Nanobody mutations against a YCII-related domain-containing protein

The target is a YCII-related domain-containing protein from Acidobacteriota.

Target sequence, possibly a single domain of the protein: MLKADGLSWYAARNYIFAPKKPLVMSGYIFGILVRGPKWTPEETVETKKIQEGHMANINRLAQAGKLVLAGPFENGGARRGVFIFKVATLAEAQALTDTDPAVIAGRLRIELHRWSVPEGMLK

Starting nanobody, numbered sequentially along the chain: QVQLQESGGGLVQPGGSLRLSCAASGSTVSTNQVGWYRQAPGKQREPVAISTPGGSTFYAEPVKGRFTISRDNAQNKVYLQMNSLKPEDTAVYYCWLADSKSEELSWGQGTQVTVSS

Co-folded model of the target and the binder:
């Protein structure tokens, strides 16, 4: 019987199928990008500058291997996208989000969660 | 090892000004993103300002128009000019440096700014 309390389905899988090697988990930080309190819909010189800085920040963190996935949601709304960080702690991920021009300007907020997946599921 | 040393904090009346300085060693200000954050007692840290190697600057809304981040690449320093200070600016101010290749963040011990009427 699978439980809804985190890793219970992995434990049930091991009991039923008993793989020859143990299931190894990799830890990430999952970030949900949400509209921040200073978000506005109009495009201005200032919002374009902030957007350019945001995109440069994504590229910078990706090139360093800290941000392993990033992508927007394709639907409209307050939730804008997802970041996946390969860092050890929530505090470390929070520090990286604070270097983002869109976060500092209040246009985005990033909700961070510890996230575990079987090793090798993210390339 | 990157080391950062903040200075220039102190007690100031509302409406006053302070200039914070951050001396970096073990890494180069000119090639790295730098910034400031602050932390008031009992509150979470909040970002204040960012300076990019390309010359762009970004500010948190509460300080926009009053604070200016700048760099002196020759002296390997970062500055925060704080004008029109308000009691809500009272906090420990920290500079940070993000290494351009690893994006590992370094920060100093902080400098206290107290704005009191």
């Amino acid at each position: 019987m699978l439980k809804a309390d985190g890793l219970s389905w992995y434990a049930a899988r091991n009991y039923i199928f008993a793989p020859k090697k143990p299931l190894v988990m990799s830890g990430y930080i999952f970030g949900i990008l949400v509209r921040g309190p200073k978000w506005t819909p109009e495009e201005t010189v200032e919002t374009k500058k902030i957007q350019e800085g945001h995109m440069a920040n994504i590229n910078r963190l990706a090139q360093a291997g800290k941000l392993v996935l990033a992508g927007p949601f394709e639907n409209g709304g307050a939730r804008r996208g997802v970041f996946i960080f390969k860092v050890a702690t929530l505090a470390e991920a929070q520090a990286l989000t604070d270097t983002d021009p869109a976060v500092i300007a209040g246009r985005l907020r990033i909700e961070l969660h510890r996230w575990s997946v079987p090793e090798g599921m993210l390339k | 090892q990157v080391q950062l040393q903040e200075s220039g904090g102190g007690l100031v009346q509302p409406g006053g000004s302070l200039r914070l300085s951050c001396a970096a060693s073990g890494s180069t200000v000119s090639t790295n993103q730098v910034g400031w954050y602050r932390q008031a007692p009992g509150k979470q840290r909040e970002p204040v300002a960012i300076s990019t190697p390309g010359g762009s600057t970004f500010y948190a809304e509460p300080v926009k128009g009053r604070f200016t981040i700048s760099r002196d690449n020759a002296q390997n320093k970062v500055y925060l000019q704080m004008n029109s200070l308000k009691p809500e600016d009272t906090a420990v101010y920290y500079c940070w440096l993000a290494d351009s290749k690893s994006e590992e963040l370094s920060w100093g011990q902080g400098t206290q700014v107290t704005v009191s009427s």

All structures and binding changes described here are computed predictions, not observations.

The first design carries A98L in the binder's CDR3, where alanine has no steady contact with the target. The mutation is predicted to reduce affinity relative to the starting sequence, which remains the baseline. Leucine only grazes target R60, L61, L96 and T99. Binder R45 gains contact with target A95, but binder E103 loses its salt bridge to target R60. The added bulk may disturb its neighbours without packing well itself.

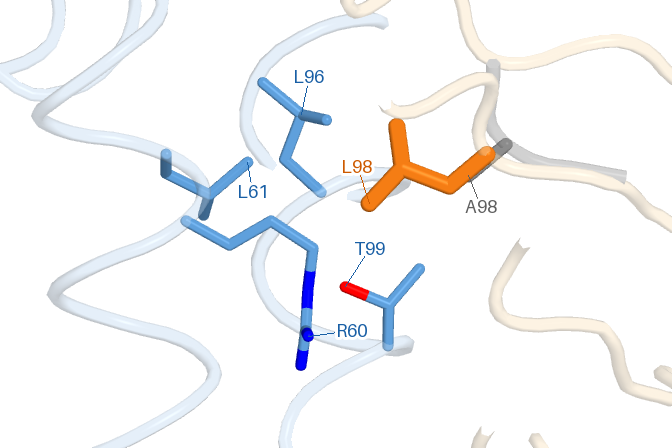
A98L beside target R60, L61, L96 and T99, with the old side chain in gray, the new one in orange and target residues in blue. Each close-up shows one of several predicted models, with close polar atoms joined by dashes; a bond that most other predictions lack is treated as absent in the text.

Y59D changes a CDR2 tyrosine that brushes target I104 and A105. In this variant, the modelled bond with the target is about as strong as in the baseline. Aspartate makes the same faint contacts, which suggests that the ring contributes little. The mutation is not kept.

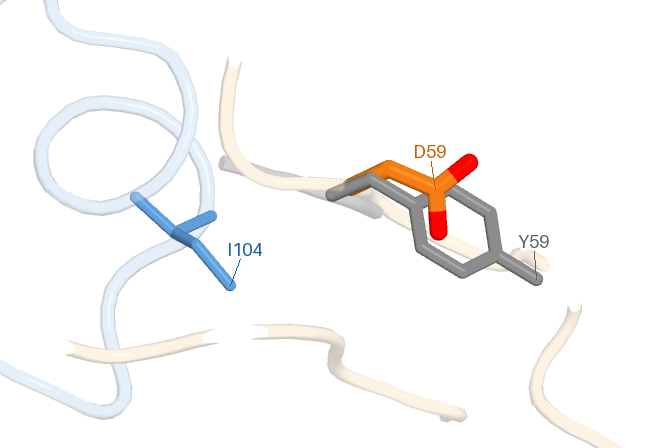
Y59D beside target I104.

S102T+L105I alters two CDR3 residues: S102 lightly touches target A64 and K66, and L105 rests against target A95, L96 and T99. Predicted binding improves, and this design becomes the baseline. T102 stays peripheral, I105 packs against only A95 and L96, and the salt bridge from binder E103 to target R60 is lost. These contacts do not explain the gain, and neither mutation can be credited alone.

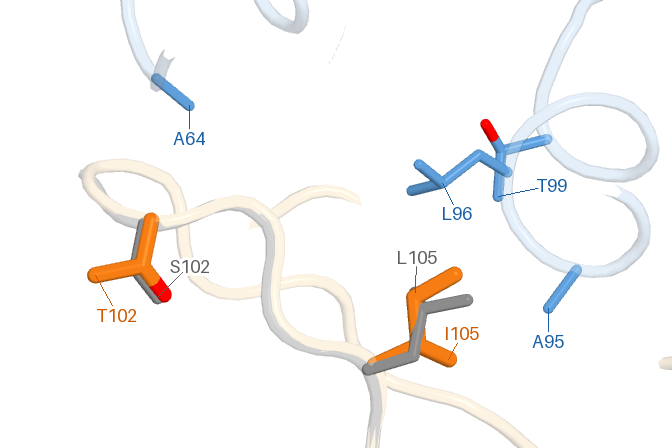
S102T+L105I with target A64, A95, L96 and T99.

I105W puts tryptophan in place of the isoleucine lying against target A95 and L96. For the complex, this is predicted to be a strongly affinity-reducing change, and I105 stays. The ring sits on target L96 and T99, while binder E103 stops packing against target R60 and binder E104 loses a salt bridge to target K66. Tryptophan is probably too large to fit without shifting the loop.

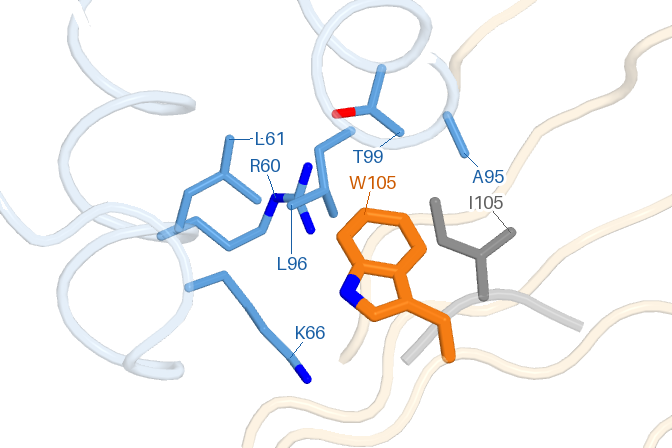
I105W among target R60, L61, K66, A95, L96 and T99.

E103G removes a CDR3 glutamate side chain that leans on target R60, L61 and A64. The computed bond with the target is stronger than in the baseline, so the baseline is now S102T+E103G+L105I. Glycine only skims target A64, K66 and L96. In the binder framework, Y37 gains packing against target D98 as R45 loses its salt bridge to that residue. The glutamate, no longer paired with R60, may have been costly to hold against nonpolar side chains, or glycine may let the loop settle more comfortably.

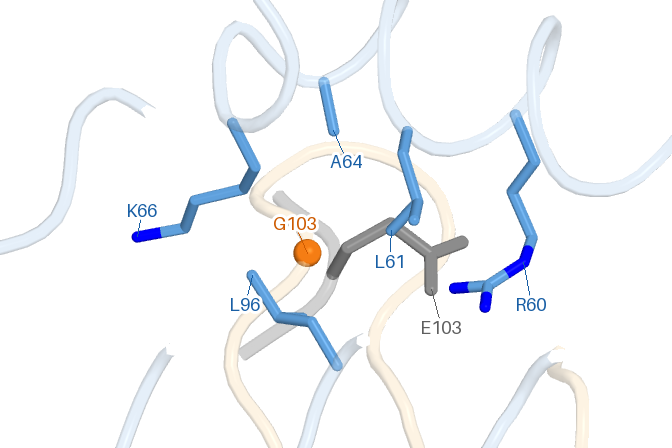
E103G with target R60, L61, A64, K66 and L96.

T57R+Y59L changes two CDR2 positions. T57 makes a backbone hydrogen bond to target K49, and Y59 lies at the edge of target I104 and A105. Binding after this pair is predicted to be reduced, and neither mutation is kept. R57 retains the hydrogen bond, L59 brushes only I104, and binder R45 regains its salt bridge to target D98. A positive charge near K49 could be unfavorable, though the two mutations are not separated here.

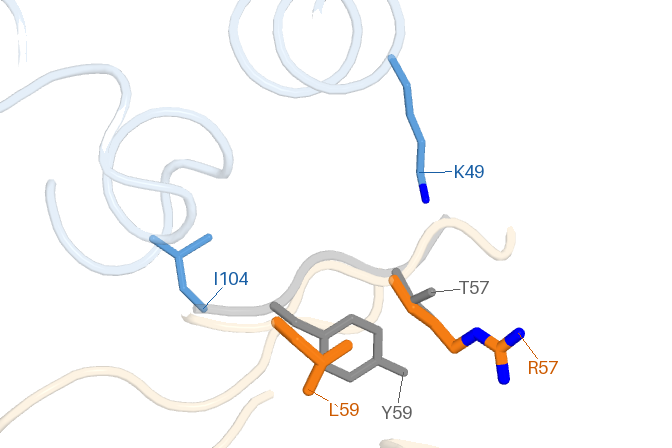
T57R+Y59L beside target K49 and I104.

T57W replaces the same threonine, with its backbone bond to target K49, this time alone. The mutation is predicted to lower affinity, so T57 stays. The hydrogen bond survives again, and the contacts offer no explanation. Taken with the arginine design, the result suggests that large side chains suit this position poorly.

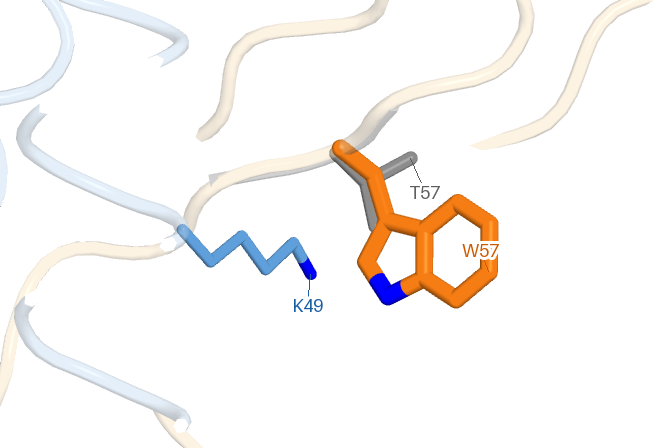
T57W beside target K49.

I50V+I105L changes two isoleucines: I50 in CDR2 sits against target T99, P101 and I104, and I105 against target A95 and L96. The modelled association is weaker than in the baseline, and the pair is dropped. Valine packs against I104 alone, while leucine meets A95 and T99. Binder Q33 gains a hydrogen bond to target N57, and binder Y37 loses its packing with target D98. Valine, one carbon smaller, may leave its patch underfilled, although this design alone cannot assign the loss.

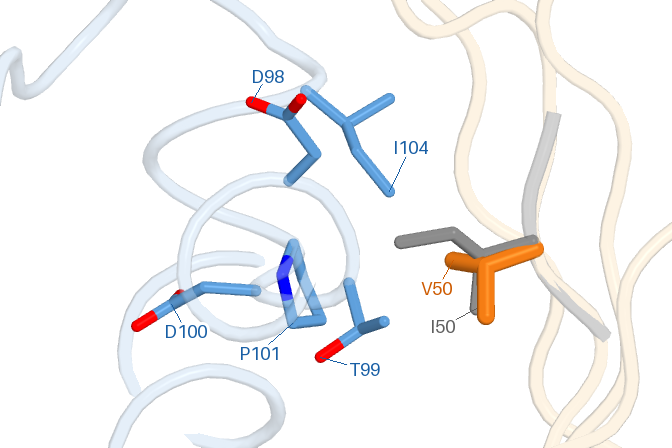
I50V with target D98, T99, D100, P101 and I104.

Y59F removes the hydroxyl from the tyrosine that grazes target I104 and A105. Predicted binding is essentially unchanged, and the baseline keeps Y59. Phenylalanine touches the same two residues just as lightly. With both aspartate and phenylalanine tolerated, this side chain appears to matter little to the interface.

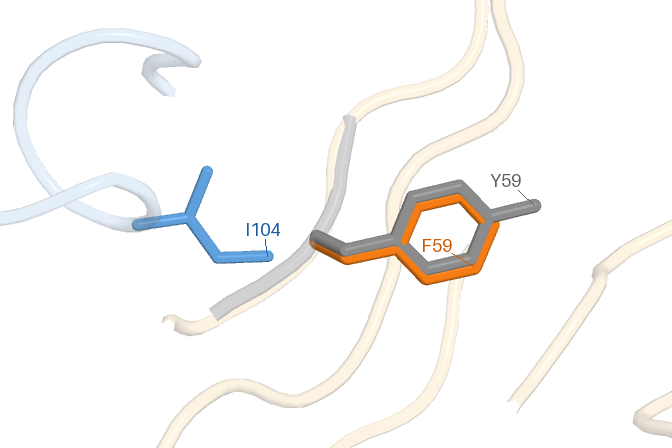
Y59F beside target I104.

I105W is next made in the baseline containing G103, where isoleucine still contacts target A95 and L96. The predicted result is a large loss of affinity, and the mutation is discarded. Tryptophan reaches target A95, L96 and T99, but binder Y37 no longer packs against target D98. Binder E104 moves away from the like-charged target E92, evidently without compensating. A similar outcome in two backgrounds points to a size limit at position 105.

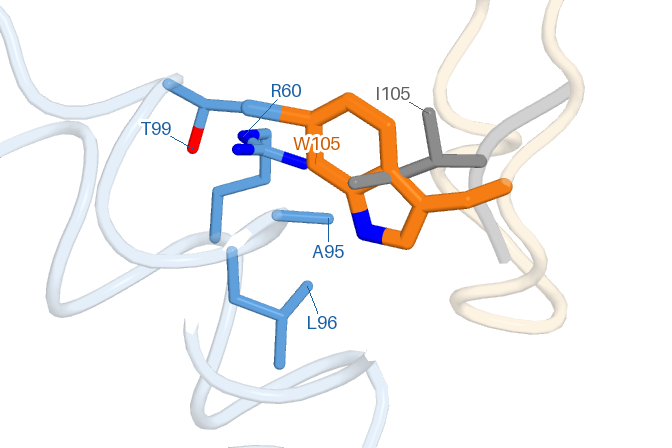
I105W with target R60, A95, L96 and T99.

I50H+T102E replaces the isoleucine covering target T99, P101 and I104, and the threonine just touching target A64 and K66. The bond with the target is predicted to be far weaker than in the baseline, which stands. The binder cannot be placed reliably, so its new contacts are unknown. A polar ring on a largely nonpolar patch is a plausible cause, but the added charge at 102 may contribute.

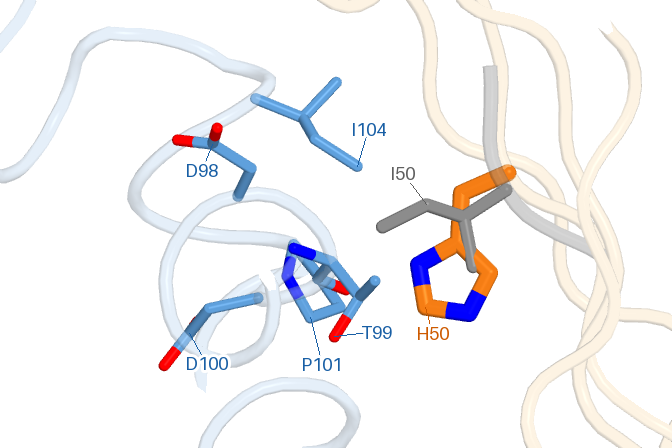
I50H with target D98, T99, D100, P101 and I104.

Q33K+G103R introduces two positive charges. Q33, in CDR1, hydrogen-bonds to target R60 and the backbone of target T99, while G103 skims target A64, K66 and L96. Computed binding drops sharply, and neither mutation is carried forward. No dependable arrangement of the complex emerges. Both charges could be repelled by target R60 or K66, and a lysine side chain cannot accept a hydrogen bond as glutamine does.

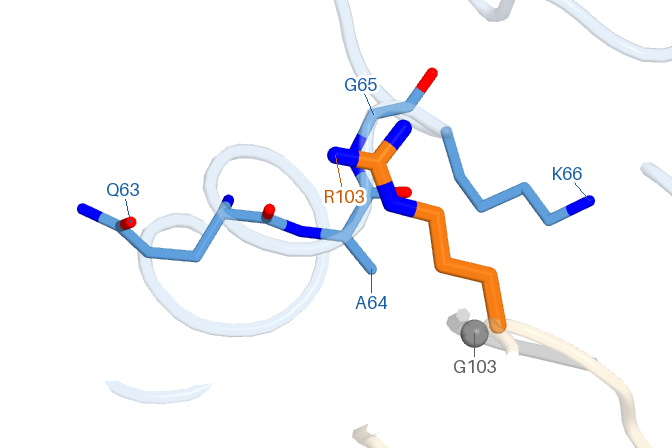
G103R, laid onto the earlier design's pose, with target Q63, A64, G65 and K66.

Q33T changes only the glutamine that links target R60 and the T99 backbone. The mutation is expected to be affinity-reducing, and Q33 stays. Threonine makes neither hydrogen bond and scarcely reaches R60. It is polar, but probably too short to span the two partners.

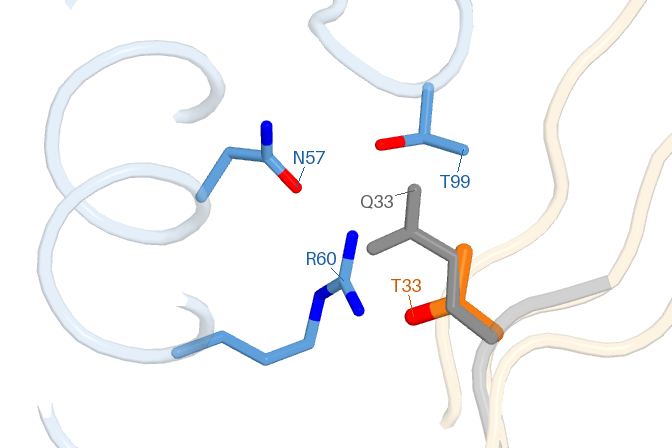
Q33T with target N57, R60 and T99.

Q33R+G103D again replaces the glutamine bonded to target R60 and T99, along with the glycine near target A64, K66 and L96. The modelled interaction is much weaker than in the baseline, which is retained. The binder's placement is too uncertain to read contacts from. As with Q33K+G103R, a positive residue at 33 accompanies the loss of glycine at 103, and either or both could be responsible.

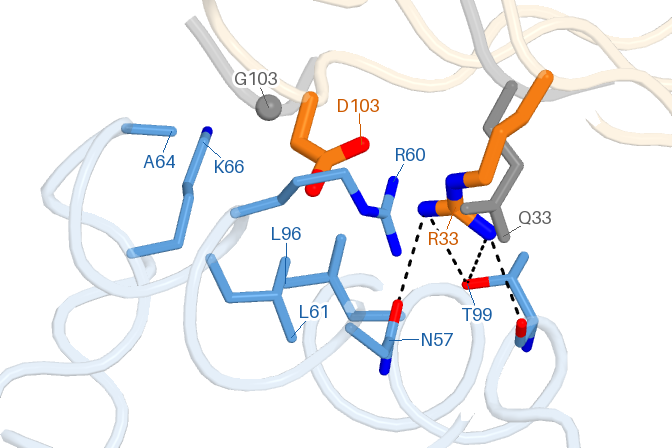
Q33R+G103D with target N57, R60, L61, A64, K66, L96 and T99.

Q33A+A98L removes the amide that bonds to target R60 and T99 and enlarges A98, which in this baseline just brushes R60. Predicted binding is about unchanged, and the pair is not adopted. A33 packs against R60 and L98 against target L61 and T99, while binder Y37 loses its packing with target D98. A98L alone was unfavorable in the starting design, so a small residue at 33 may make room for leucine, whose packing then offsets the missing hydrogen bonds. The intervening CDR3 mutations could also matter.

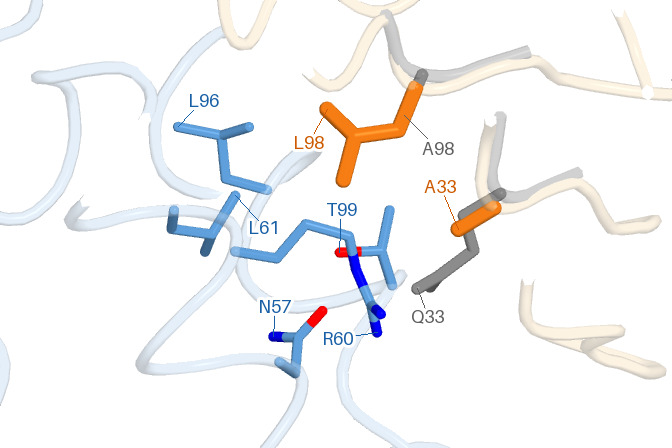
Q33A+A98L with target N57, R60, L61, L96 and T99.

I105T puts a smaller, polar side chain where isoleucine meets target A95 and L96. The change is predicted to reduce affinity greatly and is not kept. Threonine gives up that packing and hydrogen-bonds to target R60, which loses its bond to binder Q33. At target D98, a salt bridge from binder R45 replaces the packing of binder Y37, and binder E104 moves away from target E92. The hydroxyl seems to compete with Q33 while leaving the nonpolar patch poorly covered.

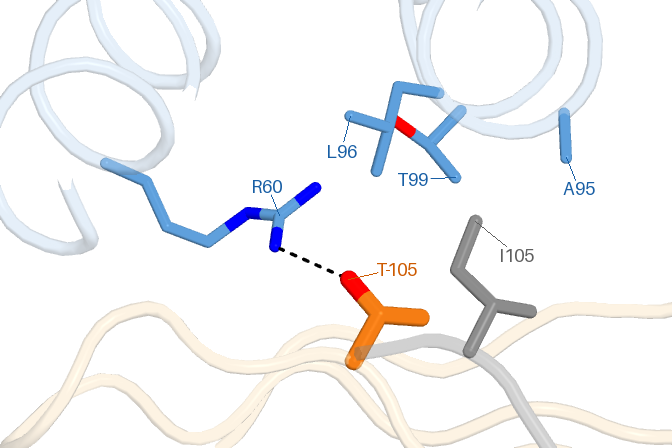
I105T with target R60, A95, L96 and T99.

I105L restores the original leucine in place of the isoleucine on target A95 and L96. The predicted bond with the target is about as strong as in the baseline, which keeps I105. Leucine covers target A95, L96 and T99, and target D98 again trades binder Y37 for binder R45. Either isomer appears to fit. This implicates I50V in the loss seen with I50V+I105L, and cautions against crediting L105I alone for the earlier gain.

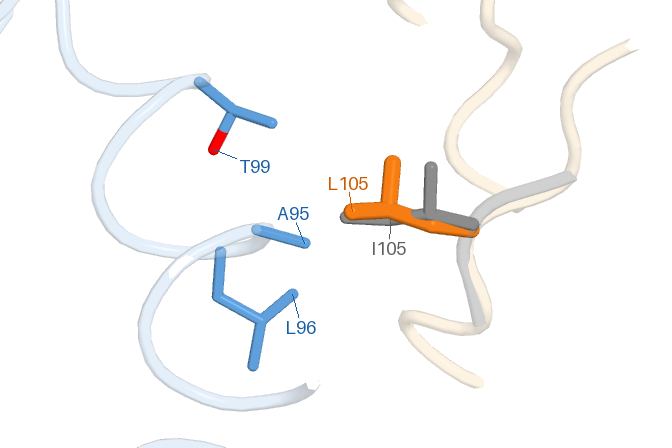
I105L with target A95, L96 and T99.

The best design overall is S102T+E103G+L105I. It is predicted to bind far better than the starting nanobody, and its interface is modelled with confidence.

Final sequence: QVQLQESGGGLVQPGGSLRLSCAASGSTVSTNQVGWYRQAPGKQREPVAISTPGGSTFYAEPVKGRFTISRDNAQNKVYLQMNSLKPEDTAVYYCWLADSKTGEISWGQGTQVTVSS

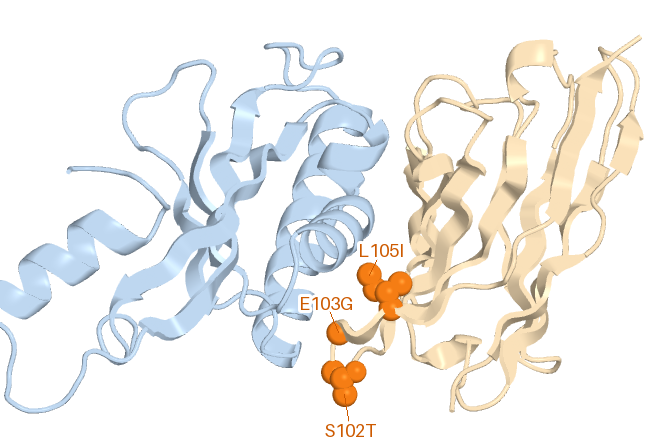
The final complex, with the target in pale blue, the binder in pale orange and the side chains that differ from the start as orange spheres.

Against this target, the predictions favor medium-sized aliphatic side chains at two binder positions: isoleucine at 50, covering target T99, P101 and I104, and isoleucine or leucine at 105, covering target A95 and L96. They favor glutamine at 33, bonding to target R60 and the T99 backbone, although alanine there with leucine at 98 does about as well. Glycine is preferred to glutamate at 103 despite touching the target less, and threonine suits 57, beside target K49. T102 is retained without separate evidence of benefit, and position 59 is tolerant.

Several binder residues that were never varied complete the modelled interface. Y37, P47, F58 and W96 supply packing, E61 lies against target K38, and binder K64 and E104 form salt bridges with target E46 and K66, respectively.

The predictions disfavor tryptophan or threonine at 105, valine at 50, bulk at 57, threonine at 33 and leucine at 98 on its own. Histidine at 50, glutamate at 102, a positive charge at 33 and arginine or aspartate at 103 also look risky, though each appears only alongside a second mutation.